Tuning a nanobody against an anti-sigma factor antagonist

The target was an anti-sigma factor antagonist from Micromonosporaceae, possibly just one domain of it: MDNAPAAQGRPRLRIAVEKVGPDEVTVSVRGELDLATADQLRSAISALLNRGAVTCIGLDLRGLDFIDSTGIGTLVVAQRICQQVGVKLRLTAVNAFAARILGVVGVDDSLGLPPAHPDTVDLVGVD

The starting nanobody, numbered sequentially along its chain, was: EVQLVESGGGLVQPGGSLRLSCAASGFTFIPLHMAWFRQAPGKEREFVAESVFFKPPKYGASVVGRFTMSRDDSKNTVYLQMNSLRAEDTAVYYCAATEWYDEDPDYDYWGQGTLVTVSS

The two are predicted to dock like this:
């Protein structure tokens, strides 16, 4: 991986934080979460933990276009750190791509998201 | 309604100092990316400083070493401490913000500006 580009041709990661309650925020992620970008999400979550009286951080991954093992590890570590300081970290929204990847690697339960079926809304509604 | 309100501009002598404030209100989000720009008469708007919620500030080359940007996130306010002011720092200073962090941001929200005049 050569490139300032990962940076670069390079996946872009975009992050937004919305207050959704007095001690609850939602962190929305768009783009690609990988070796080149994972530190940005890690830093954003750490800043929220260090500065705010938050008790719950929701992750909205509807805009996630790509995630690799570094990105998955970042989510797992973030959940562990949040738990250690008494903050709940959970997925609040995913797209079909993210749901499949996170379900395959088994992190969706630890992040509080029920097993999701991709795009096939029909299947989700059949239970 | 989302608002950015700058204050602290005024007349100052060369070599003097001023501190600008920009208070953000009406956001349902944390404005992760806040910045200062300036525009002198007849010139294009110039980048001055930026602050990302989770990164150190960055500065334009013409002001690095003289200006310092800081944030008070509990108040959604950013500050610009301007030291060693020069005549060429005379401009209307604008605060800008966006809710999304991006390496190359487009700022969605702008204040009305505060005038800084550096003159003897």
């Amino acid at each position: 991986m050569d490139n300032a580009p990962a940076a670069q041709g390079r996946p872009r990661l975009r992050i937004a934080v919305e207050k959704v309650g007095p001690d609850e925020v939602t962190v929305s992620v768009r783009g690609e979460l990988d070796l080149a970008t994972a530190d940005q999400l890690r830093s954003a979550i750490s800043a929220l933990l260090n500065r705010g009286a938050v008790t719950c951080i929701g992750l909205d991954l509807r805009g996630l276009d790509f995630i690799d093992s570094t990105g998955i590890g970042t989510l797992v570590v973030a959940q562990r750190i949040c738990q250690q300081v008494g903050v709940k970290l959970r997925l609040t929204a995913v797209n079909a791509f993210a749901a499949r990847i996170l379900g395959v690697v088994g992190v969706d339960d630890s992040l509080g998201l029920p097993p999701a079926h991709p795009d096939t809304v029909d299947l989700v509604g059949v239970d | 309604e989302v608002q950015l309100v700058e204050s602290g501009g005024g007349l100052v002598q060369p070599g003097g100092s001023l501190r600008l404030s920009c208070a953000a209100s009406g956001f349902t989000f944390i404005p992760l990316h806040m910045a200062w720009f300036r525009q002198a008469p007849g010139k294009e708007r110039e980048f001055v400083a930026e602050s990302v919620f989770f990164k150190p500030p960055k500065y334009g080359a013409s002001v690095v070493g003289r200006f310092t940007m800081s944030r008070d996130d509990s108040k959604n306010t950013v500050y610009l401490q301007m030291n060693s002011l020069r005549a060429e720092d005379t401009a209307v200073y604008y605060c800008a913000a966006t809710e999304w962090y991006d390496e190359d941001p487009d700022y969605d929200y702008w204040g009305q500006g505060t005038l800084v005049t550096v003159s003897s």

Every structure and binding outcome here came from prediction, not from experiment.

The binder was first altered by Thr98Ala+Glu99Ser, both in CDR3. Its predicted grip on the target was thereby greatly tightened. Position 98 made no lasting contact either way, and position 99 only grazed the target's Ile15 and Ala16, so contacts did not explain the gain. This became the working design.

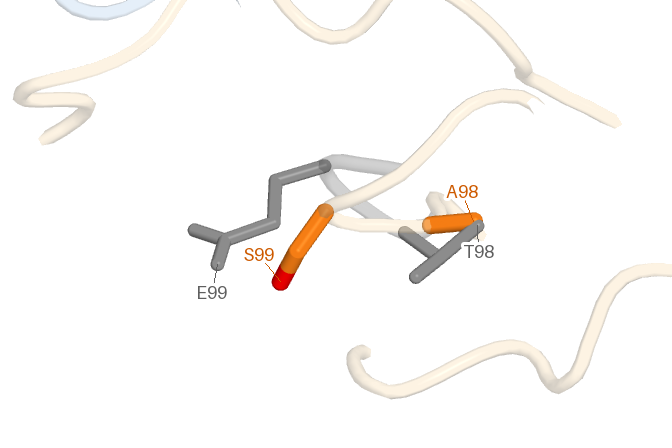
Thr98Ala+Glu99Ser, with old side chains gray and new ones orange; target residues, blue in these close-ups, are too distant to appear. Here and below, any dashes link polar atoms that lie close in one sampled model; only those that persist from model to model count as bonds in the text.

Where Leu32Ile+Tyr101Asp was made, predicted affinity fell steeply, and no reliable pose emerged. Leu32 in CDR1 had rested on the target's strand residues Ile15 and Val17. Tyr101 in CDR3 had hydrogen-bonded to Ile15, backbone to backbone, and packed against Ile15 and Gln40. A short, charged aspartate probably suited that partly greasy spot poorly, though either change could have been responsible.

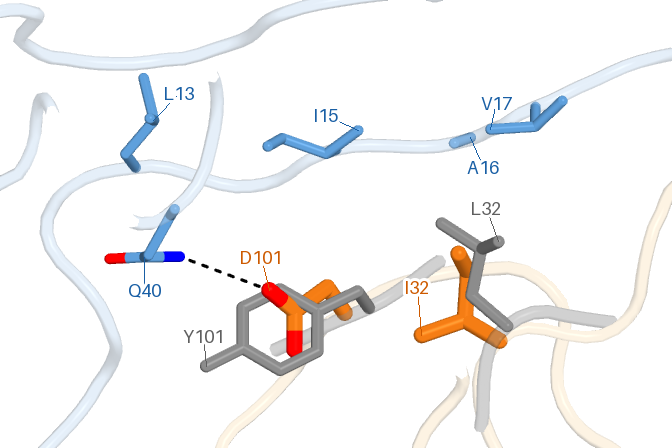
Leu32Ile+Tyr101Asp beside target Ile15, Val17 and Gln40.

If Ile30Ser+Tyr101Arg were made, the model suggested, binding would be severely compromised. No dependable complex was found. Ile30 in CDR1 had paired its backbone with the target's Val17 and lain against Val17 and Lys19. Serine offered little nonpolar surface to replace it, and arginine lacked tyrosine's ring, so both were suspects.

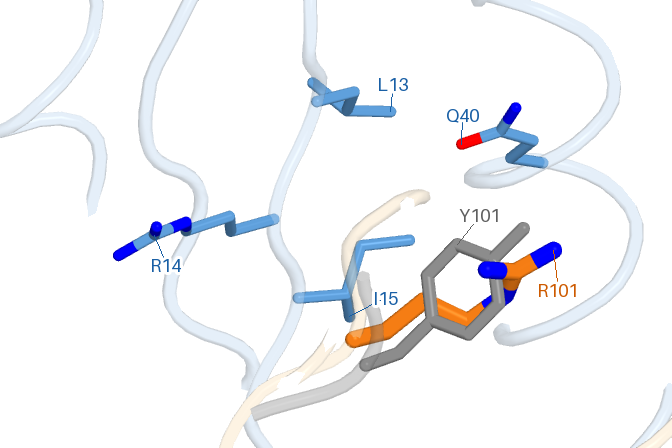
Tyr101Arg, laid onto the earlier pose, near target Ile15 and Gln40.

The binder was next altered by Asp102Ser, in CDR3, and its predicted grip loosened. Aspartate had formed salt bridges with the target's Arg12 and Arg14, whereas serine only touched Pro11. That basic patch apparently preferred a negative partner.

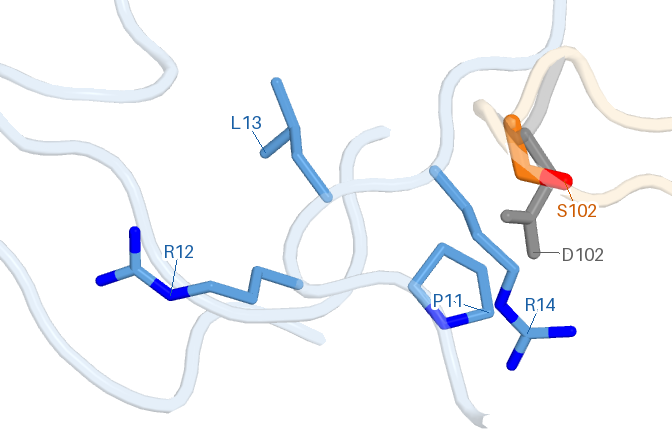
Asp102Ser with target Pro11, Arg12 and Arg14.

Where Lys55Glu+Asp106Ser was made, computed affinity climbed. Neither position, in CDR2 and CDR3 respectively, held a steady contact before or after. Elsewhere, Leu32 picked up the target's Ala16 and Tyr101 gained a hydrogen bond to Gln40, although framework Arg71 came near the target's like-charged Arg51. The benefit seemed indirect, and both changes joined the working design.

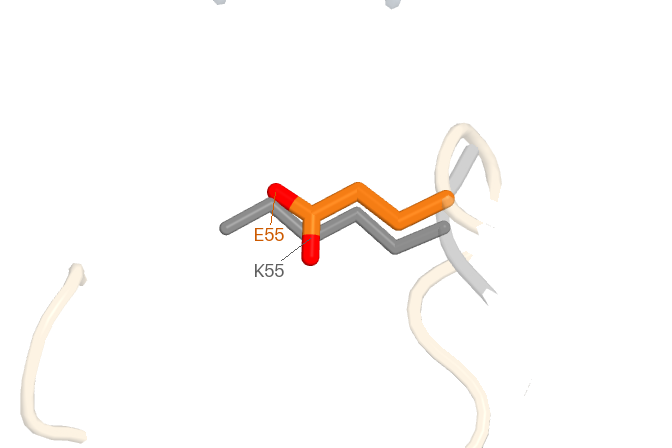
Lys55Glu, with no target residue near enough to draw.

If Phe54Leu+Asp102Gln were made, predicted binding would be badly compromised, with the binder's placement left uncertain. Phe54 in CDR2 had covered Gln40, Ser43 and Ala44 on the target's helix, and Asp102 had paired with Arg14. Losing the flat ring, the charge or both could have mattered.

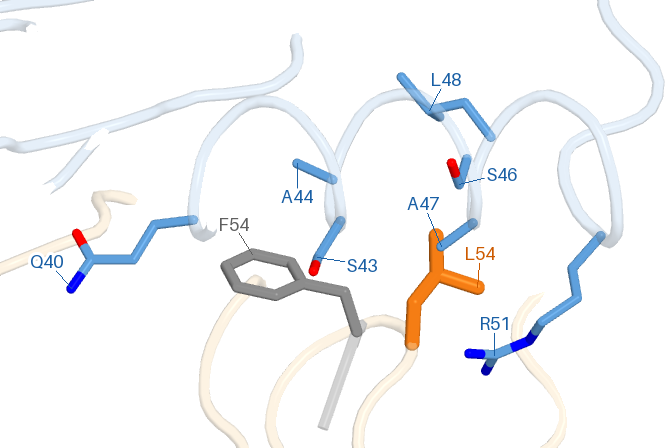
Phe54Leu, laid onto the earlier pose, near target Gln40, Ser43 and Ala44.

The binder was altered by Phe53Trp+Tyr101Arg. Its modelled grip was thereby much loosened, and no trustworthy pose remained. Phe53 in CDR2 had nestled against the target's helical Ala47, Leu48 and Arg51, with a backbone hydrogen bond to Arg51. Tryptophan might have crowded that site, but with Tyr101 also replaced, it could not be judged alone.

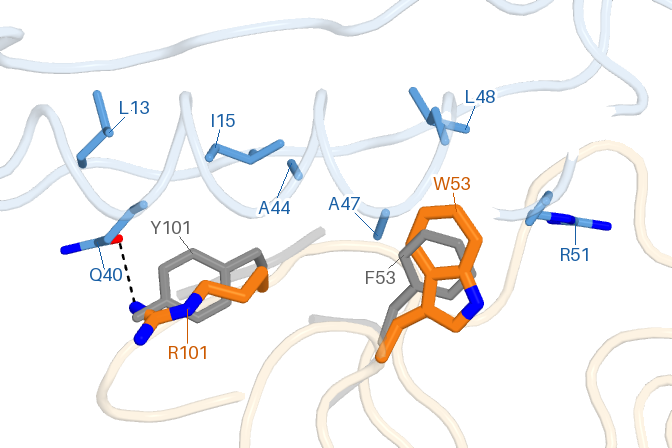
Phe53Trp+Tyr101Arg among target Ile15, Gln40, Ala47, Leu48 and Arg51.

Where Phe29Lys+Ile30Met was made in CDR1, predicted affinity dropped sharply, and the model could not settle on a complex. Phe29 had leaned on the target's Glu18, and Ile30 on Val17 and Lys19. Flexible methionine may have supported the strand pairing less well than a branched side chain, but this mutant did not separate the changes.

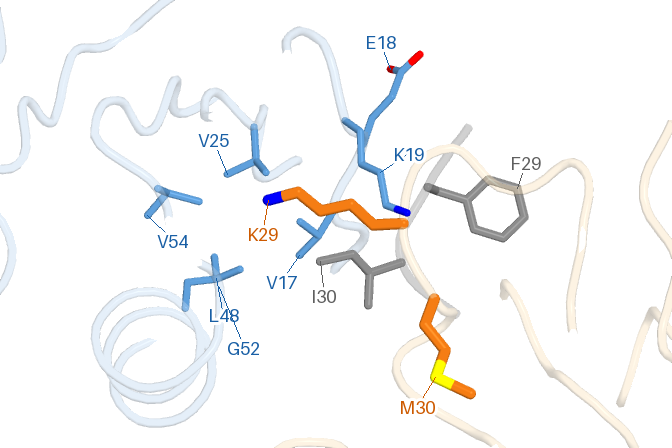
Phe29Lys+Ile30Met, laid onto the earlier pose, near target Val17, Glu18 and Lys19.

If Trp100Leu were made in CDR3, binding would probably be compromised, according to the model. Tryptophan had spread across the target's Arg14, Ile15, Ala16, Ser28 and Arg30, while leucine reached only Arg14. A broad ring can lie along arginine side chains, though lost coverage was not necessarily the cause.

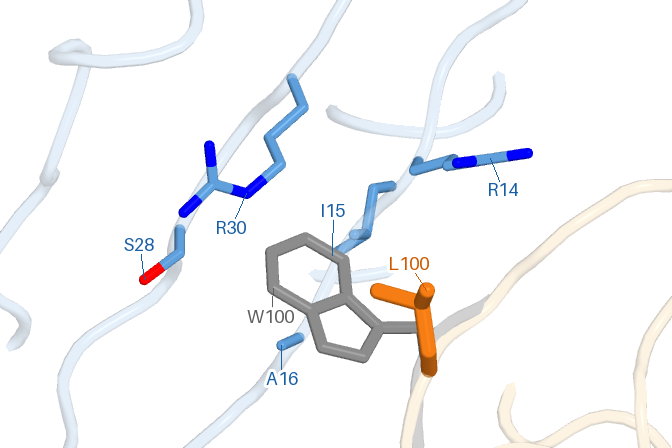
Trp100Leu over target Arg14, Ile15, Ala16, Ser28 and Arg30.

The binder was then altered by Phe29Lys+Ala98Asp, which loosened its predicted grip. Position 29 moved from the target's Glu18 to Ala16, while position 98 still had no stable contact. Binder Thr28 lost its backbone hydrogen bond to Lys19, and Phe54 came off Gln40. A charge at 98 may have unsettled the loops from within.

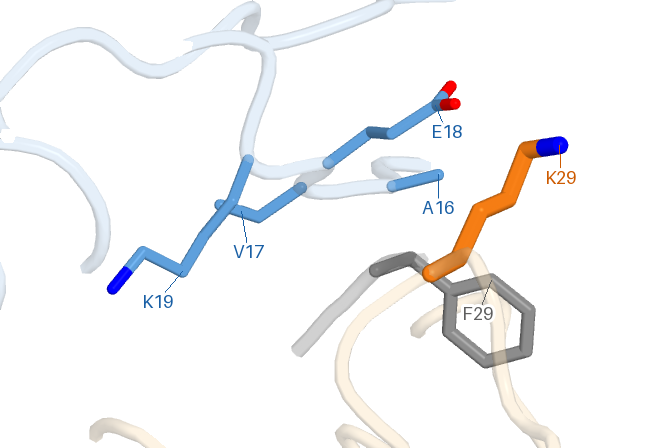
Phe29Lys near target Ala16, Glu18 and Lys19.

Where Tyr101His was made, computed affinity plunged. Histidine kept the backbone hydrogen bond to the target's Ile15, but lost the packing on Ile15 and Gln40 and the hydrogen bond to Gln40. This single change suggested that backbone pairing was not enough, and that tyrosine's larger, hydroxyl-tipped ring was needed to span strand and helix.

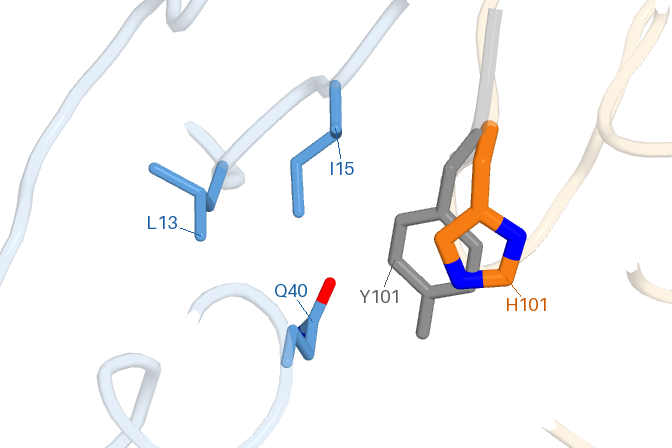
Tyr101His with target Leu13, Ile15 and Gln40.

If Glu55Lys+Ala98Thr were made, restoring two starting residues, predicted binding would be heavily compromised. Neither position steadily touched the target in either form, and binder Arg71 actually left the like-charged Arg51. Contacts offered no explanation, but at least one of these residues apparently mattered from a distance.

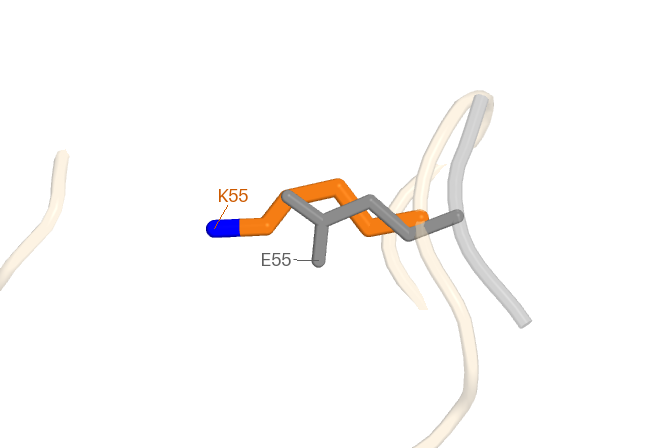
Glu55Lys, with no target residue within drawing range.

The binder was altered by Ser99Thr. Its expected grip was thereby tightened. Like serine, threonine just brushed the target's Ile15 and Ala16. Its branched side chain might have steadied CDR3, though the contacts showed no difference. Thr99 entered the working design.

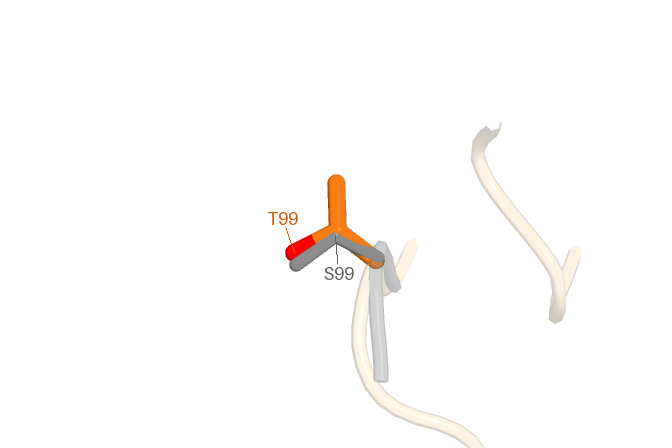
Ser99Thr, with no target residue close enough to show.

Where Phe29Lys+Ile30Leu was made, predicted affinity was roughly preserved. Lysine kept phenylalanine's contacts with the target's Ala16 and Glu18 and added a salt bridge to Glu18. Leucine retained the backbone bond and packing at Val17 but lost Lys19. The working design stayed as it was.

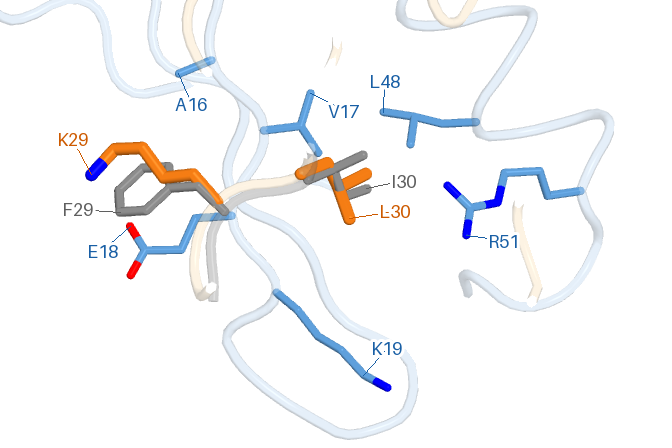
Phe29Lys+Ile30Leu beside target Ala16, Val17, Glu18 and Lys19.

If Phe29Lys were made alone, modelled binding would be essentially untouched. The salt bridge to the target's Glu18 formed again, and Ile30 slipped off Lys19. The change was not kept. Its neutrality pointed toward Met30 and Asp98 as the earlier liabilities, although those mutants had carried Ser99.

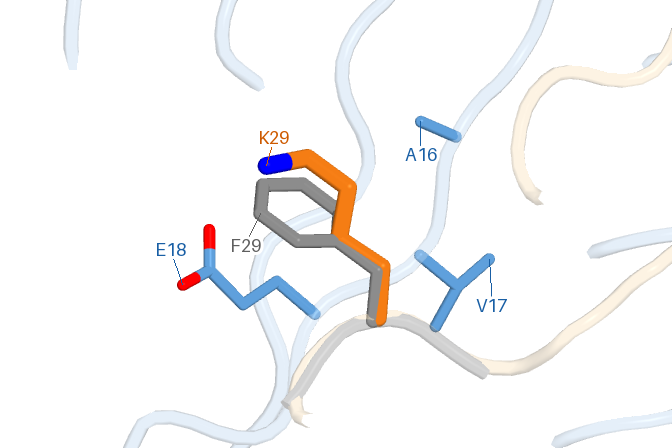
Phe29Lys with target Ala16, Val17 and Glu18.

The binder was altered by Trp100Ile, and its predicted grip stayed about as it was. Like leucine, isoleucine touched only the target's Arg14, so reduced coverage could not by itself explain leucine's decline. Isoleucine's branching near the backbone, or the neighboring Thr99, may have compensated. The working design kept tryptophan.

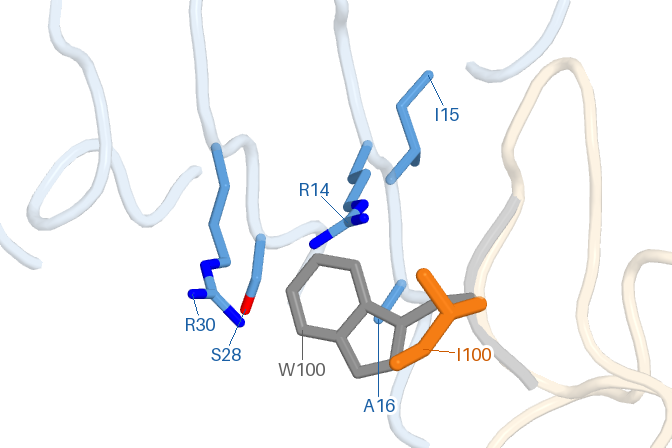
Trp100Ile over target Arg14, Ile15, Ala16, Ser28 and Arg30.

Where Phe53Tyr+Phe54Val was made, computed affinity fell drastically, leaving no credible pose. The phenylalanines had together covered the target's helix from Gln40 to Arg51. Tyrosine brought a polar hydroxyl toward Ala47 and Leu48, and valine offered far less surface, so either might have spoiled the fit.

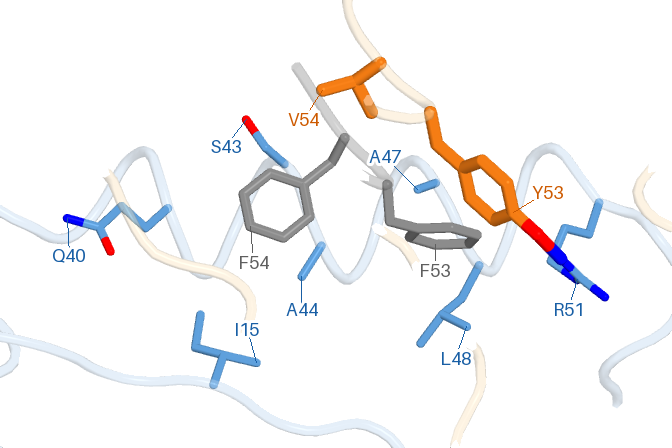
Phe53Tyr+Phe54Val along target Gln40, Ser43, Ala44, Ala47, Leu48 and Arg51.

The best design overall was the one completed by Ser99Thr. It differed from the start by Lys55Glu+Thr98Ala+Glu99Thr+Asp106Ser, and was predicted to bind far better, through a confidently modelled interface.

Its sequence was: EVQLVESGGGLVQPGGSLRLSCAASGFTFIPLHMAWFRQAPGKEREFVAESVFFEPPKYGASVVGRFTMSRDDSKNTVYLQMNSLRAEDTAVYYCAAATWYDEDPSYDYWGQGTLVTVSS

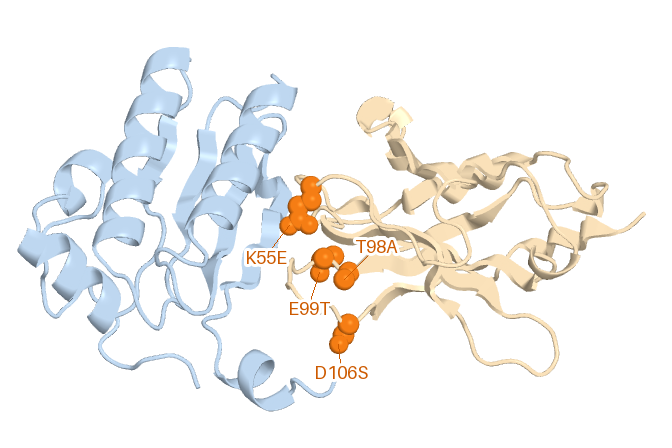
The final complex, with the target pale blue, the binder pale orange and side chains differing from the start as orange spheres.

So what did this target want? The predictions favored backbone pairing along its strand, from binder Thr28, Ile30 and Tyr101 to Lys19, Val17 and Ile15, supported by branched nonpolar side chains at 30 and 32. They favored tyrosine at 101, reaching Ile15 and Gln40, and a negative charge at 102, facing Arg14. Phenylalanines at 53 and 54 suited the helix, although neither was tested alone. Position 29 accepted phenylalanine or lysine, and position 100 tryptophan or isoleucine.

The predicted gains all came from residues with little or no target contact: threonine at 99 and, never individually isolated, Ala98, Glu55 and Ser106. The predictions argued against replacing Tyr101, neutralizing Asp102 or putting leucine at 100, and more tentatively against disturbing the phenylalanine pair, placing serine or methionine at 30, or introducing aspartate at 98.